The surface that this nanobody covered lay on a bacterial protein of the enoyl-CoA hydratase/isomerase family. It was a patchwork of loops, strands and a helical stretch, where several arginines, a lysine and a histidine sat alongside a few acidic and nonpolar side chains. All the complexes we will look at were computer models, and every binding outcome was a prediction drawn from them, with nothing measured.

The target had this sequence: MPNYIYLLSELESGVLRLTLNRPERRNALNPDLVNELLYALELARADDAVQVVVITGAGRAFCAGGDFAQSAGAKRPESYDVPPRGGFVELNRALRDLGKPTIAMVNGHAMGGGFGLALACDLTIVSESAKLGTPEIDIGLFPMMIMPAIFRHITRKQGLKMILLGERLTARQALEYGCITEVVAPEALESRVAELALALTKKSSAVLRLGLQAYHQQQEMSFDDALPYLQEMLNRCLQTEDFREGISAFLQKREPQFKGR

The nanobody started out like this: QVQLQESGGGLVEAGGSLRLSCLGSGLISRIYEVGWFRQAPGKEREFVASIDIKDGSTNYADSVKGRFTISRDNAKNTVYLQMSSLKPEDTAVYYCAGDLPFPEDVWGQGTQVTVSS

The two are predicted to dock like this:
């Protein structure tokens, strides 16, 4: 287990839970926390015991955004073993390219880069009491790094209104805009995410990896370029042991026992 | 600069009431939400209640629901915490805090609330 300063990491029953742990700073993403997330995702990508990644915040917030005040960070212990991996650009790519489903468990307000982190996960489950937004304009910035995630989910008119005015969406508004998956009561959040994560652990990790890769690649292709690529990705799914197990289990009227191969 | 200052603390008997005030000064238009927190001796600071400055939506810790009410008066730049049915367990230093569009903490200096049995 890496010697993280700002990240908690727990693996149980195929679900890796990553908890942003700067609750006194509303889990703001300083360079060390971003780097620790990157390293955790790198390890998760390589570890066959990890089938699903859940990201959440400690305390009352999910994540308040980027922390650009670098004047005094915590001292790194001498045993600190987290190698440098990068910043926000690399983080967004690592989530896109993980090859395992990700769930944002949005336990509280998600702002700026924190909103972007929530949107970068495959599923985004939000507590009804949470707000999501882009306050950057109010401090003389613009939400540059999260703009691709925003405008893949939110229409131009609503997205620009939010960004230009520094608005905070309610969870229900975010759901209406189509940028989150579900809104749940605060007391039901953890159990709902656990239920979804468990369901995902029962799917073929081999087919999920191929499918998520195909999804991210094809969305930037023309229709005519995407189809031959997707045919090849289908052929790769058909060659997995898990496809054969799935067919066998269906014919035998039993639950499949996927091996991730 | 944004500054927050608490007032209204004191000694009160169990079952009594107090009203705390959080007065904002400076660039207060930059605050999205004001929260009340409390810290008992030897314990970590804990969330009590919060109010969104623009839409008035509120949140409460389970331990205070039904007993405490958070409200605001925009004309006075003040957020109030009306505490009723006070218990000895509510004894703590109470802080107000404002969240900014940046993860900068704005905290008051705290006001002592002591509930005698």
């Amino acid at each position: 287990m890496p010697n993280y300063i700002y990240l908690l990491s727990e693996l149980e029953s195929g679900v890796l839970r990553l908890t942003l742990n700067r609750p006194e700073r509303r889990n703001a993403l300083n360079p060390d926390l971003v780097n620790e997330l990157l390293y955790a995702l790198e390890l998760a990508r390589a570890d066959d015991a990890v089938q699903v990644v859940v990201i959440t915040g400690a305390g009352r917030a999910f994540c308040a955004g980027g922390d650009f005040a670098q004047s005094a960070g915590a001292k790194r212990p001498e045993s600190y073993d987290v190698p440098p991996r990068g910043g926000f650009v690399e983080l967004n790519r690592a989530l896109r390219d993980l090859g395992k489903p990700t769930i944002a468990m949005v336990n509280g307000h998600a702002m700026g880069g924190g909103f972007g982190l929530a949107l970068a996960c495959d599923l985004t489950i939000v507590s009804e009491s949470a707000k999501l937004g882009t306050p950057e304009i109010d401090i003389g910035l613009f939400p540059m790094m999260i703009m691709p995630a925003i405008f893949r989910h939110i229409t131009r008119k609503q997205g620009l209104k939010m960004i230009l005015l520094g608005e905070r969406l309610t969870a229900r508004q975010a759901l209406e805009y189509g940028c989150i998956t579900e809104v749940v009561a605060p007391e039901a959040l953890e159990s709902r995410v656990a239920e979804l994560a468990l369901a995902l652990t029962k799917k073929s990790s081999a087919v999920l990896r191929l499918g998520l890769q195909a999804y991210h690649q094809q969305q930037e292709m023309s229709f005519d370029d995407a189809l031959p690529y997707l045919q090849e990705m289908l052929n790769r799914c058909l060659q997995t042991e898990d496809f054969r197990e799935g067919i066998s289990a269906f014919l035998q009227k039993r639950e499949p026992q996927f091996k991730g191969r | 600069q944004v500054q927050l200052q608490e007032s209204g603390g004191g000694l009160v008997e169990a079952g009594g009431s107090l009203r705390l005030s959080c007065l904002g000064s400076g660039l207060i238009s930059r605050i999205y939400e004001v929260g009340w927190f409390r810290q008992a001796p030897g314990k970590e600071r804990e969330f009590v209640a919060s109010i969104d400055i623009k839409d008035g939506s509120t949140n409460y810790a389970d331990s205070v629901k039904g007993r405490f009410t958070i409200s605001r008066d925009n004309a006075k730049n003040t957020v109030y915490l009306q505490m009723s049915s006070l218990k000895p367990e509510d004894t703590a230093v109470y802080y107000c805090a404002g969240d900014l569009p940046f993860p900068e903490d704005v905290w008051g200096q705290g006001t002592q609330v002591t509930v005698s049995s």

Residues were numbered sequentially along each chain, without an antibody numbering scheme. At the outset, the nanobody's CDR1 met the target's Pro135, Asp138, His109 and Arg168, while CDR2 gathered around Lys131. CDR3 stretched across Arg26, Arg168, Ile139 and their neighbors, and two framework phenylalanines rested against the target's Arg60. Each candidate was made from the working design, the best one up to that point, and compared with it.

The first candidate carried two replacements in CDR3, L100T and F102L, and its predicted binding was stronger. The binder's Leu100 had only grazed the target's Arg26, and Phe102 had lain against the target's Phe68 and Ile139. Afterward, both Thr100 and Leu102 made backbone hydrogen bonds to Arg26. Since those bonds used the main chain, the smaller side chains may have helped by letting the loop settle closer, though neither could be credited alone. This became the working design.

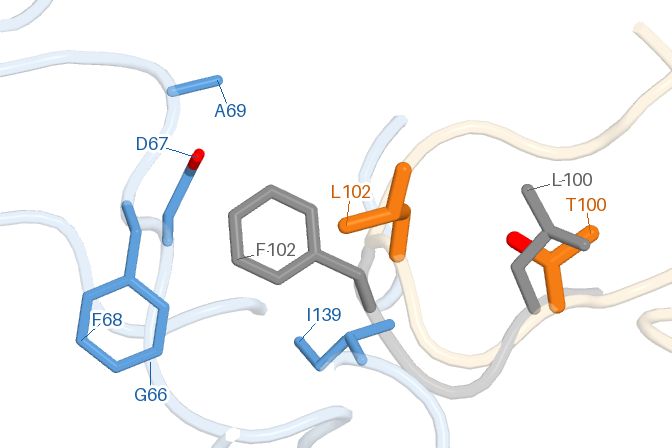
F102L and L100T near the target's Gly66, Asp67, Phe68, Ala69 and Ile139, with old side chains in gray, new ones in orange and target residues in blue. In every panel, a dashed line is a polar contact in that particular model; the discussion ignores those that don't recur across predictions.

Next came D52K in CDR2, which was a far poorer predicted binder. The binder's Asp52 had formed a salt bridge with the target's Lys131, and with lysine there the model could no longer place the nanobody reliably. The likely reason was that a positive charge now faced another positive charge, with the target's Arg168 also close by.

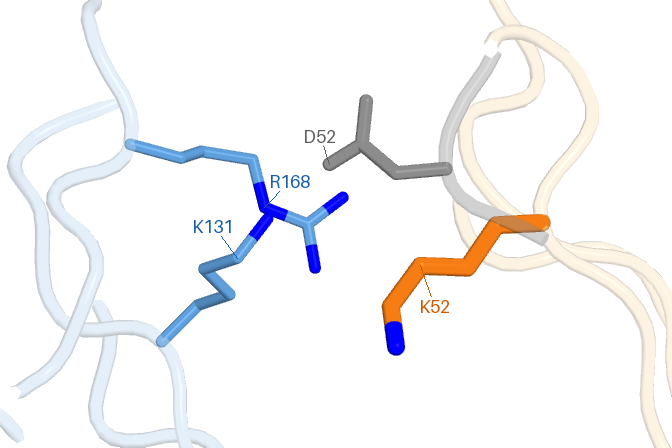
D52K beside the target's Lys131 and Arg168.

With E104D in CDR3, the prediction was essentially unchanged. The binder's Glu104 had leaned on the target's Arg25 and formed a salt bridge with it. Aspartate, one carbon shorter, gave up the packing but kept the bridge, which suggested that either acid could serve. The working design retained glutamate.

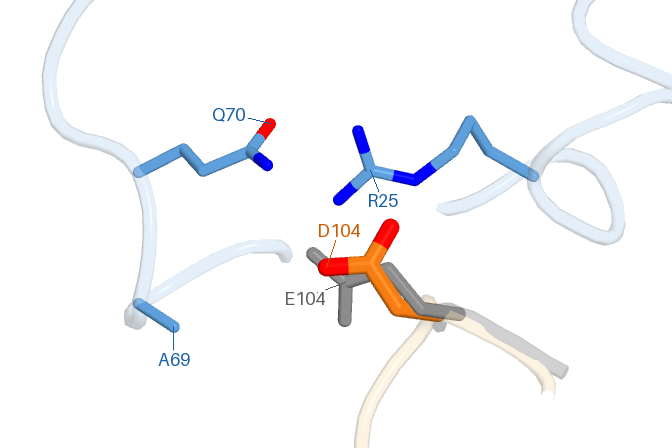
E104D with the target's Arg25, Ala69 and Gln70.

The CDR1 replacement Y32I came out behind in the prediction. The binder's Tyr32 had done two jobs, resting against the target's Pro135 and Arg168 and hydrogen bonding to Asp138. Isoleucine, with neither ring nor hydroxyl, kept only the Arg168 contact. Elsewhere the pairings shifted: the target's Arg168 lost its bridge to the binder's Asp99 and gained one to Asp52, while the target's Arg60 traded the binder's Phe47 for Asp105. Those new contacts apparently did not make up for the losses.

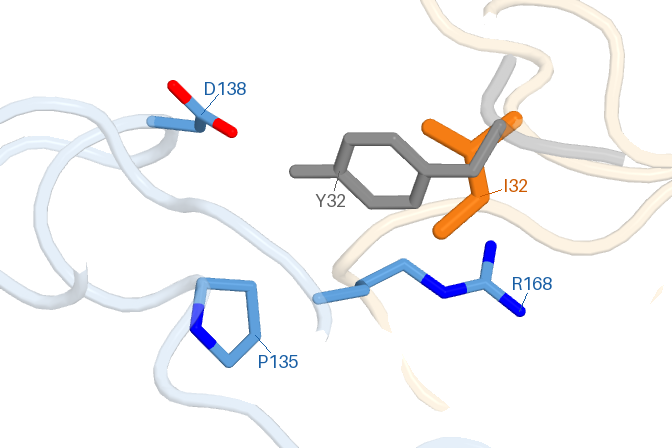
Y32I among the target's Pro135, Asp138 and Arg168.

Combining E33N in CDR1 with D52F in CDR2 had a strongly negative predicted effect. The binder's Glu33 had hydrogen bonded to the target's His109 and paired with Arg168, while Asp52 had paired with Lys131. Without them, no trustworthy binding arrangement emerged. Removing two negative charges opposite a basic patch was a plausible cause, but the blame could not be divided between the replacements.

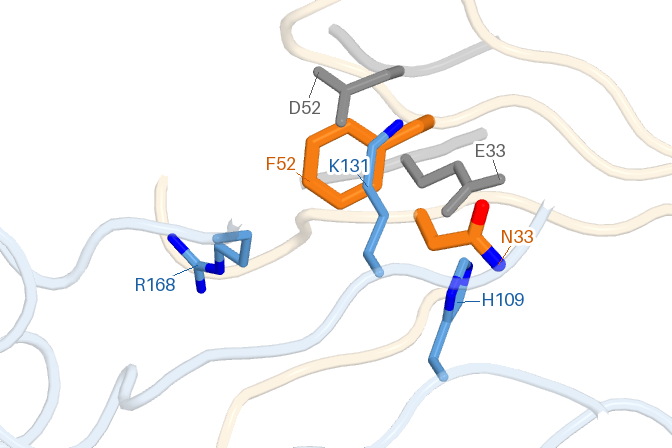
D52F and E33N facing the target's His109, Lys131 and Arg168.

The following candidate replaced both CDR3 prolines, through P101Y and P103I, and predicted binding was weaker. At position 101, contact with the target's Ile139 gave way to contact with Pro135 and a hydrogen bond to Arg168. The binder's Pro103 had nestled against the target's Ala28 and Asp67, whereas isoleucine merely brushed Arg25 and Arg26. The target's Arg168 also lost its bridges to the binder's Glu33 and Asp99, gaining one to Asp52, and Leu102 lost its backbone bond to the target's Arg26. Together, the bulkier residues seemed to have disturbed the loop and its neighbors.

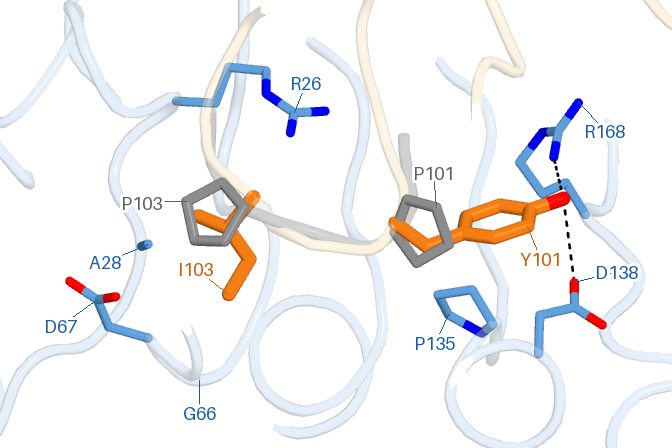
P101Y and P103I with the target's Arg26, Ala28, Gly66, Asp67, Pro135, Asp138 and Arg168.

P101A, made on its own, was computed to be favorable. Where the binder's proline had touched the target's Ile139, alanine touched both Ile139 and Pro135. A methyl group may have fitted this small nonpolar spot more comfortably, or losing the proline ring may have freed the backbone to adjust. Ala101 joined Thr100 and Leu102 in the working design.

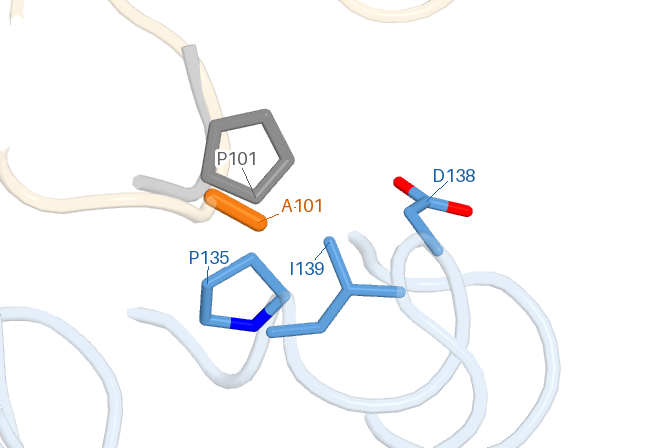
P101A next to the target's Pro135, Asp138 and Ile139.

Back in CDR1, E33F came out far behind in the prediction. The binder's glutamate had engaged the target's His109 and Arg168, and the phenylalanine version yielded no dependable model of the complex. An aromatic ring could supply neither the hydrogen bond nor the salt bridge, and it may have crowded the site too. This time, changing position 33 was enough by itself.

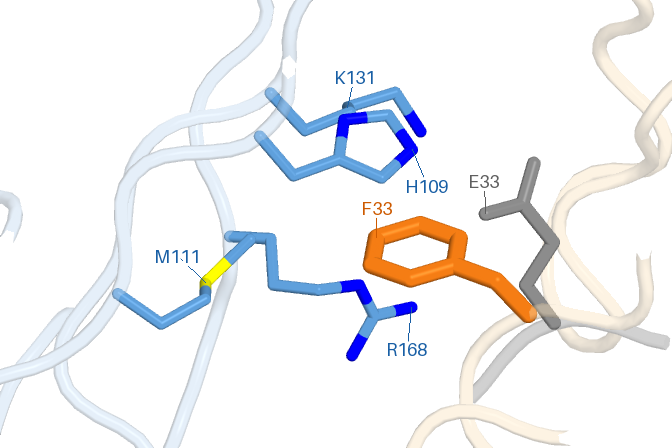
E33F among the target's His109, Met111, Lys131 and Arg168.

For Y32Q in CDR1 together with T100S in CDR3, predicted binding was much weaker. Glutamine only skimmed the target's Pro135, Asp138 and Arg168, all of which the binder's tyrosine had engaged. Serine lost the backbone hydrogen bond that Thr100 had made to the target's Arg26, and the bridge from the binder's Glu104 to the target's Arg25 disappeared too. The losses at position 32 echoed those with isoleucine, although either replacement could have contributed here.

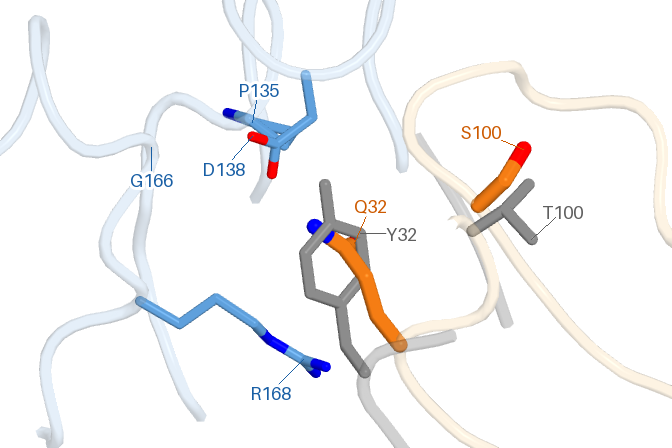
Y32Q and T100S with the target's Pro135, Asp138, Gly166 and Arg168.

Another pair, D55T in CDR2 and T100W in CDR3, made a much poorer predicted binder. The binder's Asp55 had formed a salt bridge with the target's Lys131, and Thr100 had bonded through its backbone to the target's Arg26. With a charge removed at one site and a large ring added at the other, the docked position became too uncertain to read contacts from.

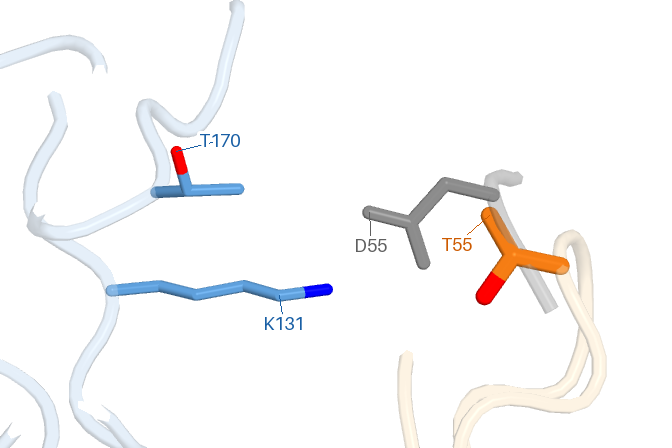
D55T near the target's Lys131 and Thr170.

When D55T was made alone, the predicted effect was negative. The binder's threonine lost the bridge to the target's Lys131 and found no lasting partner. The drop was smaller than for the pair, however, which implied that Trp100 had added harm of its own, perhaps by being too bulky for the loop's approach to the target's Arg26.

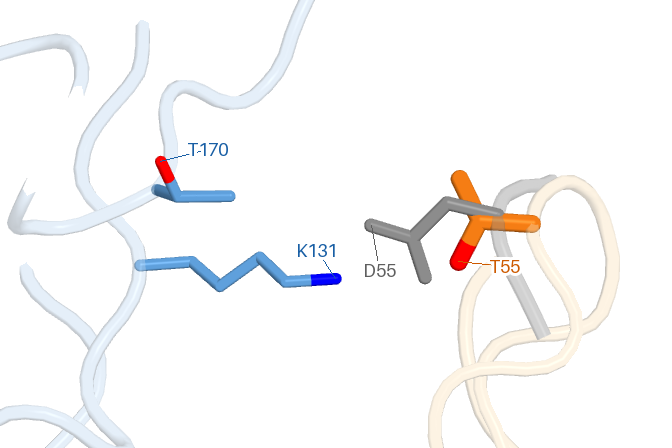
D55T, as a single replacement, with the target's Lys131 and Thr170.

D99A in CDR3 was computed to be highly unfavorable. The binder's Asp99 had bridged two target arginines, Arg26 and Arg168, while alanine kept just a glancing contact with Arg26. The binder's Glu33 also lost its bridge to Arg168, and Tyr32 exchanged its hydrogen bond to the target's Asp138 for one to Arg26. A new bridge from the binder's Asp52 to Arg168 did not rescue the candidate. The acid at position 99 appeared to organize a whole network.

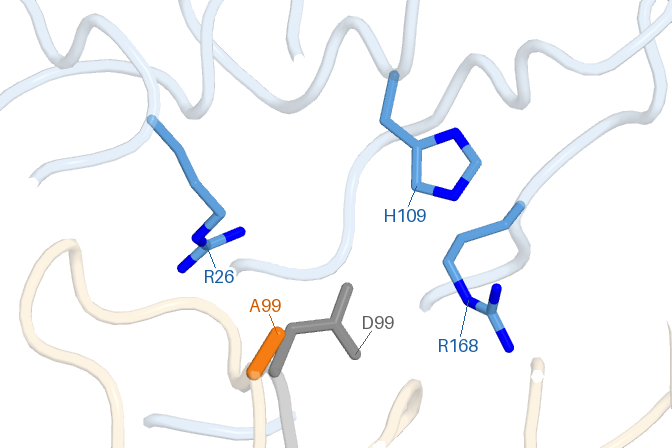
D99A with the target's Arg26, His109 and Arg168.

At the same position, D99E came out ahead in the prediction. The binder's glutamate preserved both salt bridges, to the target's Arg26 and Arg168, and also lay against Arg26. Its extra carbon probably provided more reach and contact surface while keeping the charge that alanine had lacked. Glu99 was carried into the working design.

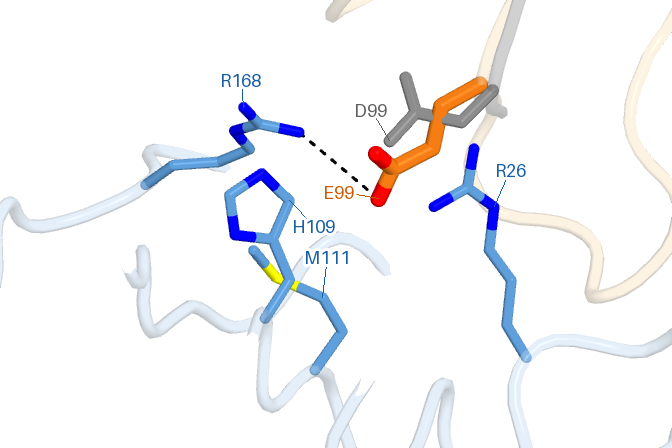
D99E with the target's Arg26, His109, Met111 and Arg168.

In CDR2, D55S gave weaker predicted binding. The binder's serine made only faint contact with the target's Lys131, where aspartate had formed a salt bridge. As with threonine, a neutral hydroxyl seemed an inadequate substitute for a negative charge.

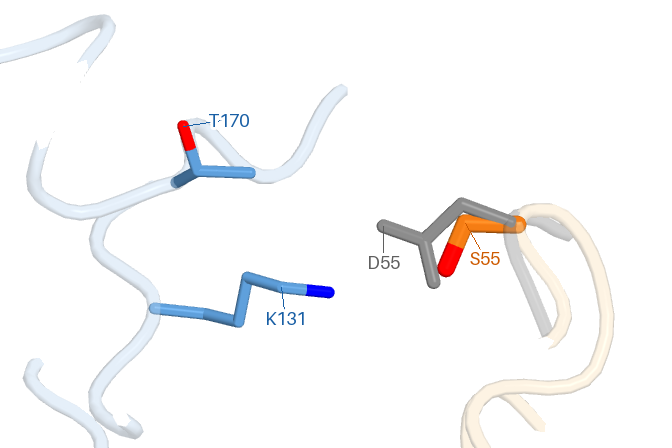
D55S beside the target's Lys131 and Thr170.

The candidate with D52I was a poorer predicted binder. In the working design, the binder's Asp52 by then bridged both Lys131 and Arg168 of the target. Isoleucine rested against Lys131 but could make neither bridge. The binder's Ser57 also lost its hydrogen bond to Lys131, and Glu104 its packing against the target's Arg25. The penalty was milder than with lysine, consistent with removing a charge costing less than reversing it.

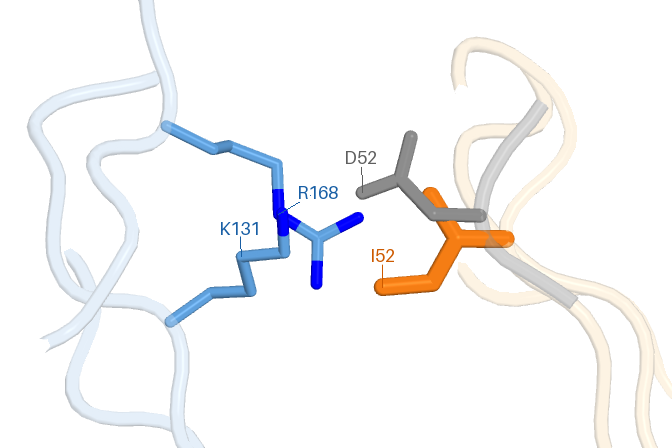
D52I facing the target's Lys131 and Arg168.

The best design overall therefore combined D99E, L100T, P101A and F102L, four consecutive replacements in CDR3. Its predicted binding was much stronger than that of the starting nanobody, and its interface was modeled with confidence.

Its sequence was: QVQLQESGGGLVEAGGSLRLSCLGSGLISRIYEVGWFRQAPGKEREFVASIDIKDGSTNYADSVKGRFTISRDNAKNTVYLQMSSLKPEDTAVYYCAGETALPEDVWGQGTQVTVSS

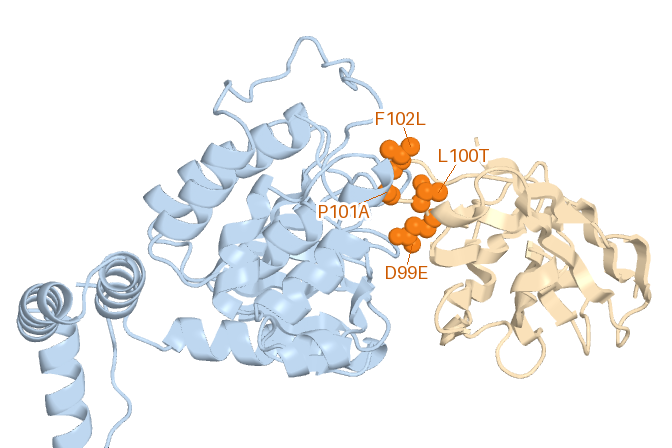
The whole final complex, with the target in pale blue, the binder in pale orange and the side chains that differ from the start as orange spheres.

So what did this target want from a binder? Above all, the predictions favored acids facing its basic residues: Glu33 at the target's His109 and Arg168, Asp52 at Lys131 and Arg168, Asp55 at Lys131, and Glu99 between Arg26 and Arg168. Glutamate was preferred at position 99, while either acid served at 104, opposite the target's Arg25. They also favored the binder's Tyr32, with a ring for the target's Pro135 and a hydroxyl for Asp138.

In the middle of CDR3, the predictions favored modest side chains: Ala101 against the target's Pro135, and Thr100 paired with Leu102, which in the final model lay against the target's Ile139. The binder's Pro103 remained against the target's Ala28 and Asp67. What the predictions advised against was neutralizing or reversing the acids at 33, 52, 55 and 99, giving up the tyrosine, or crowding the CDR3 loop with bulky residues.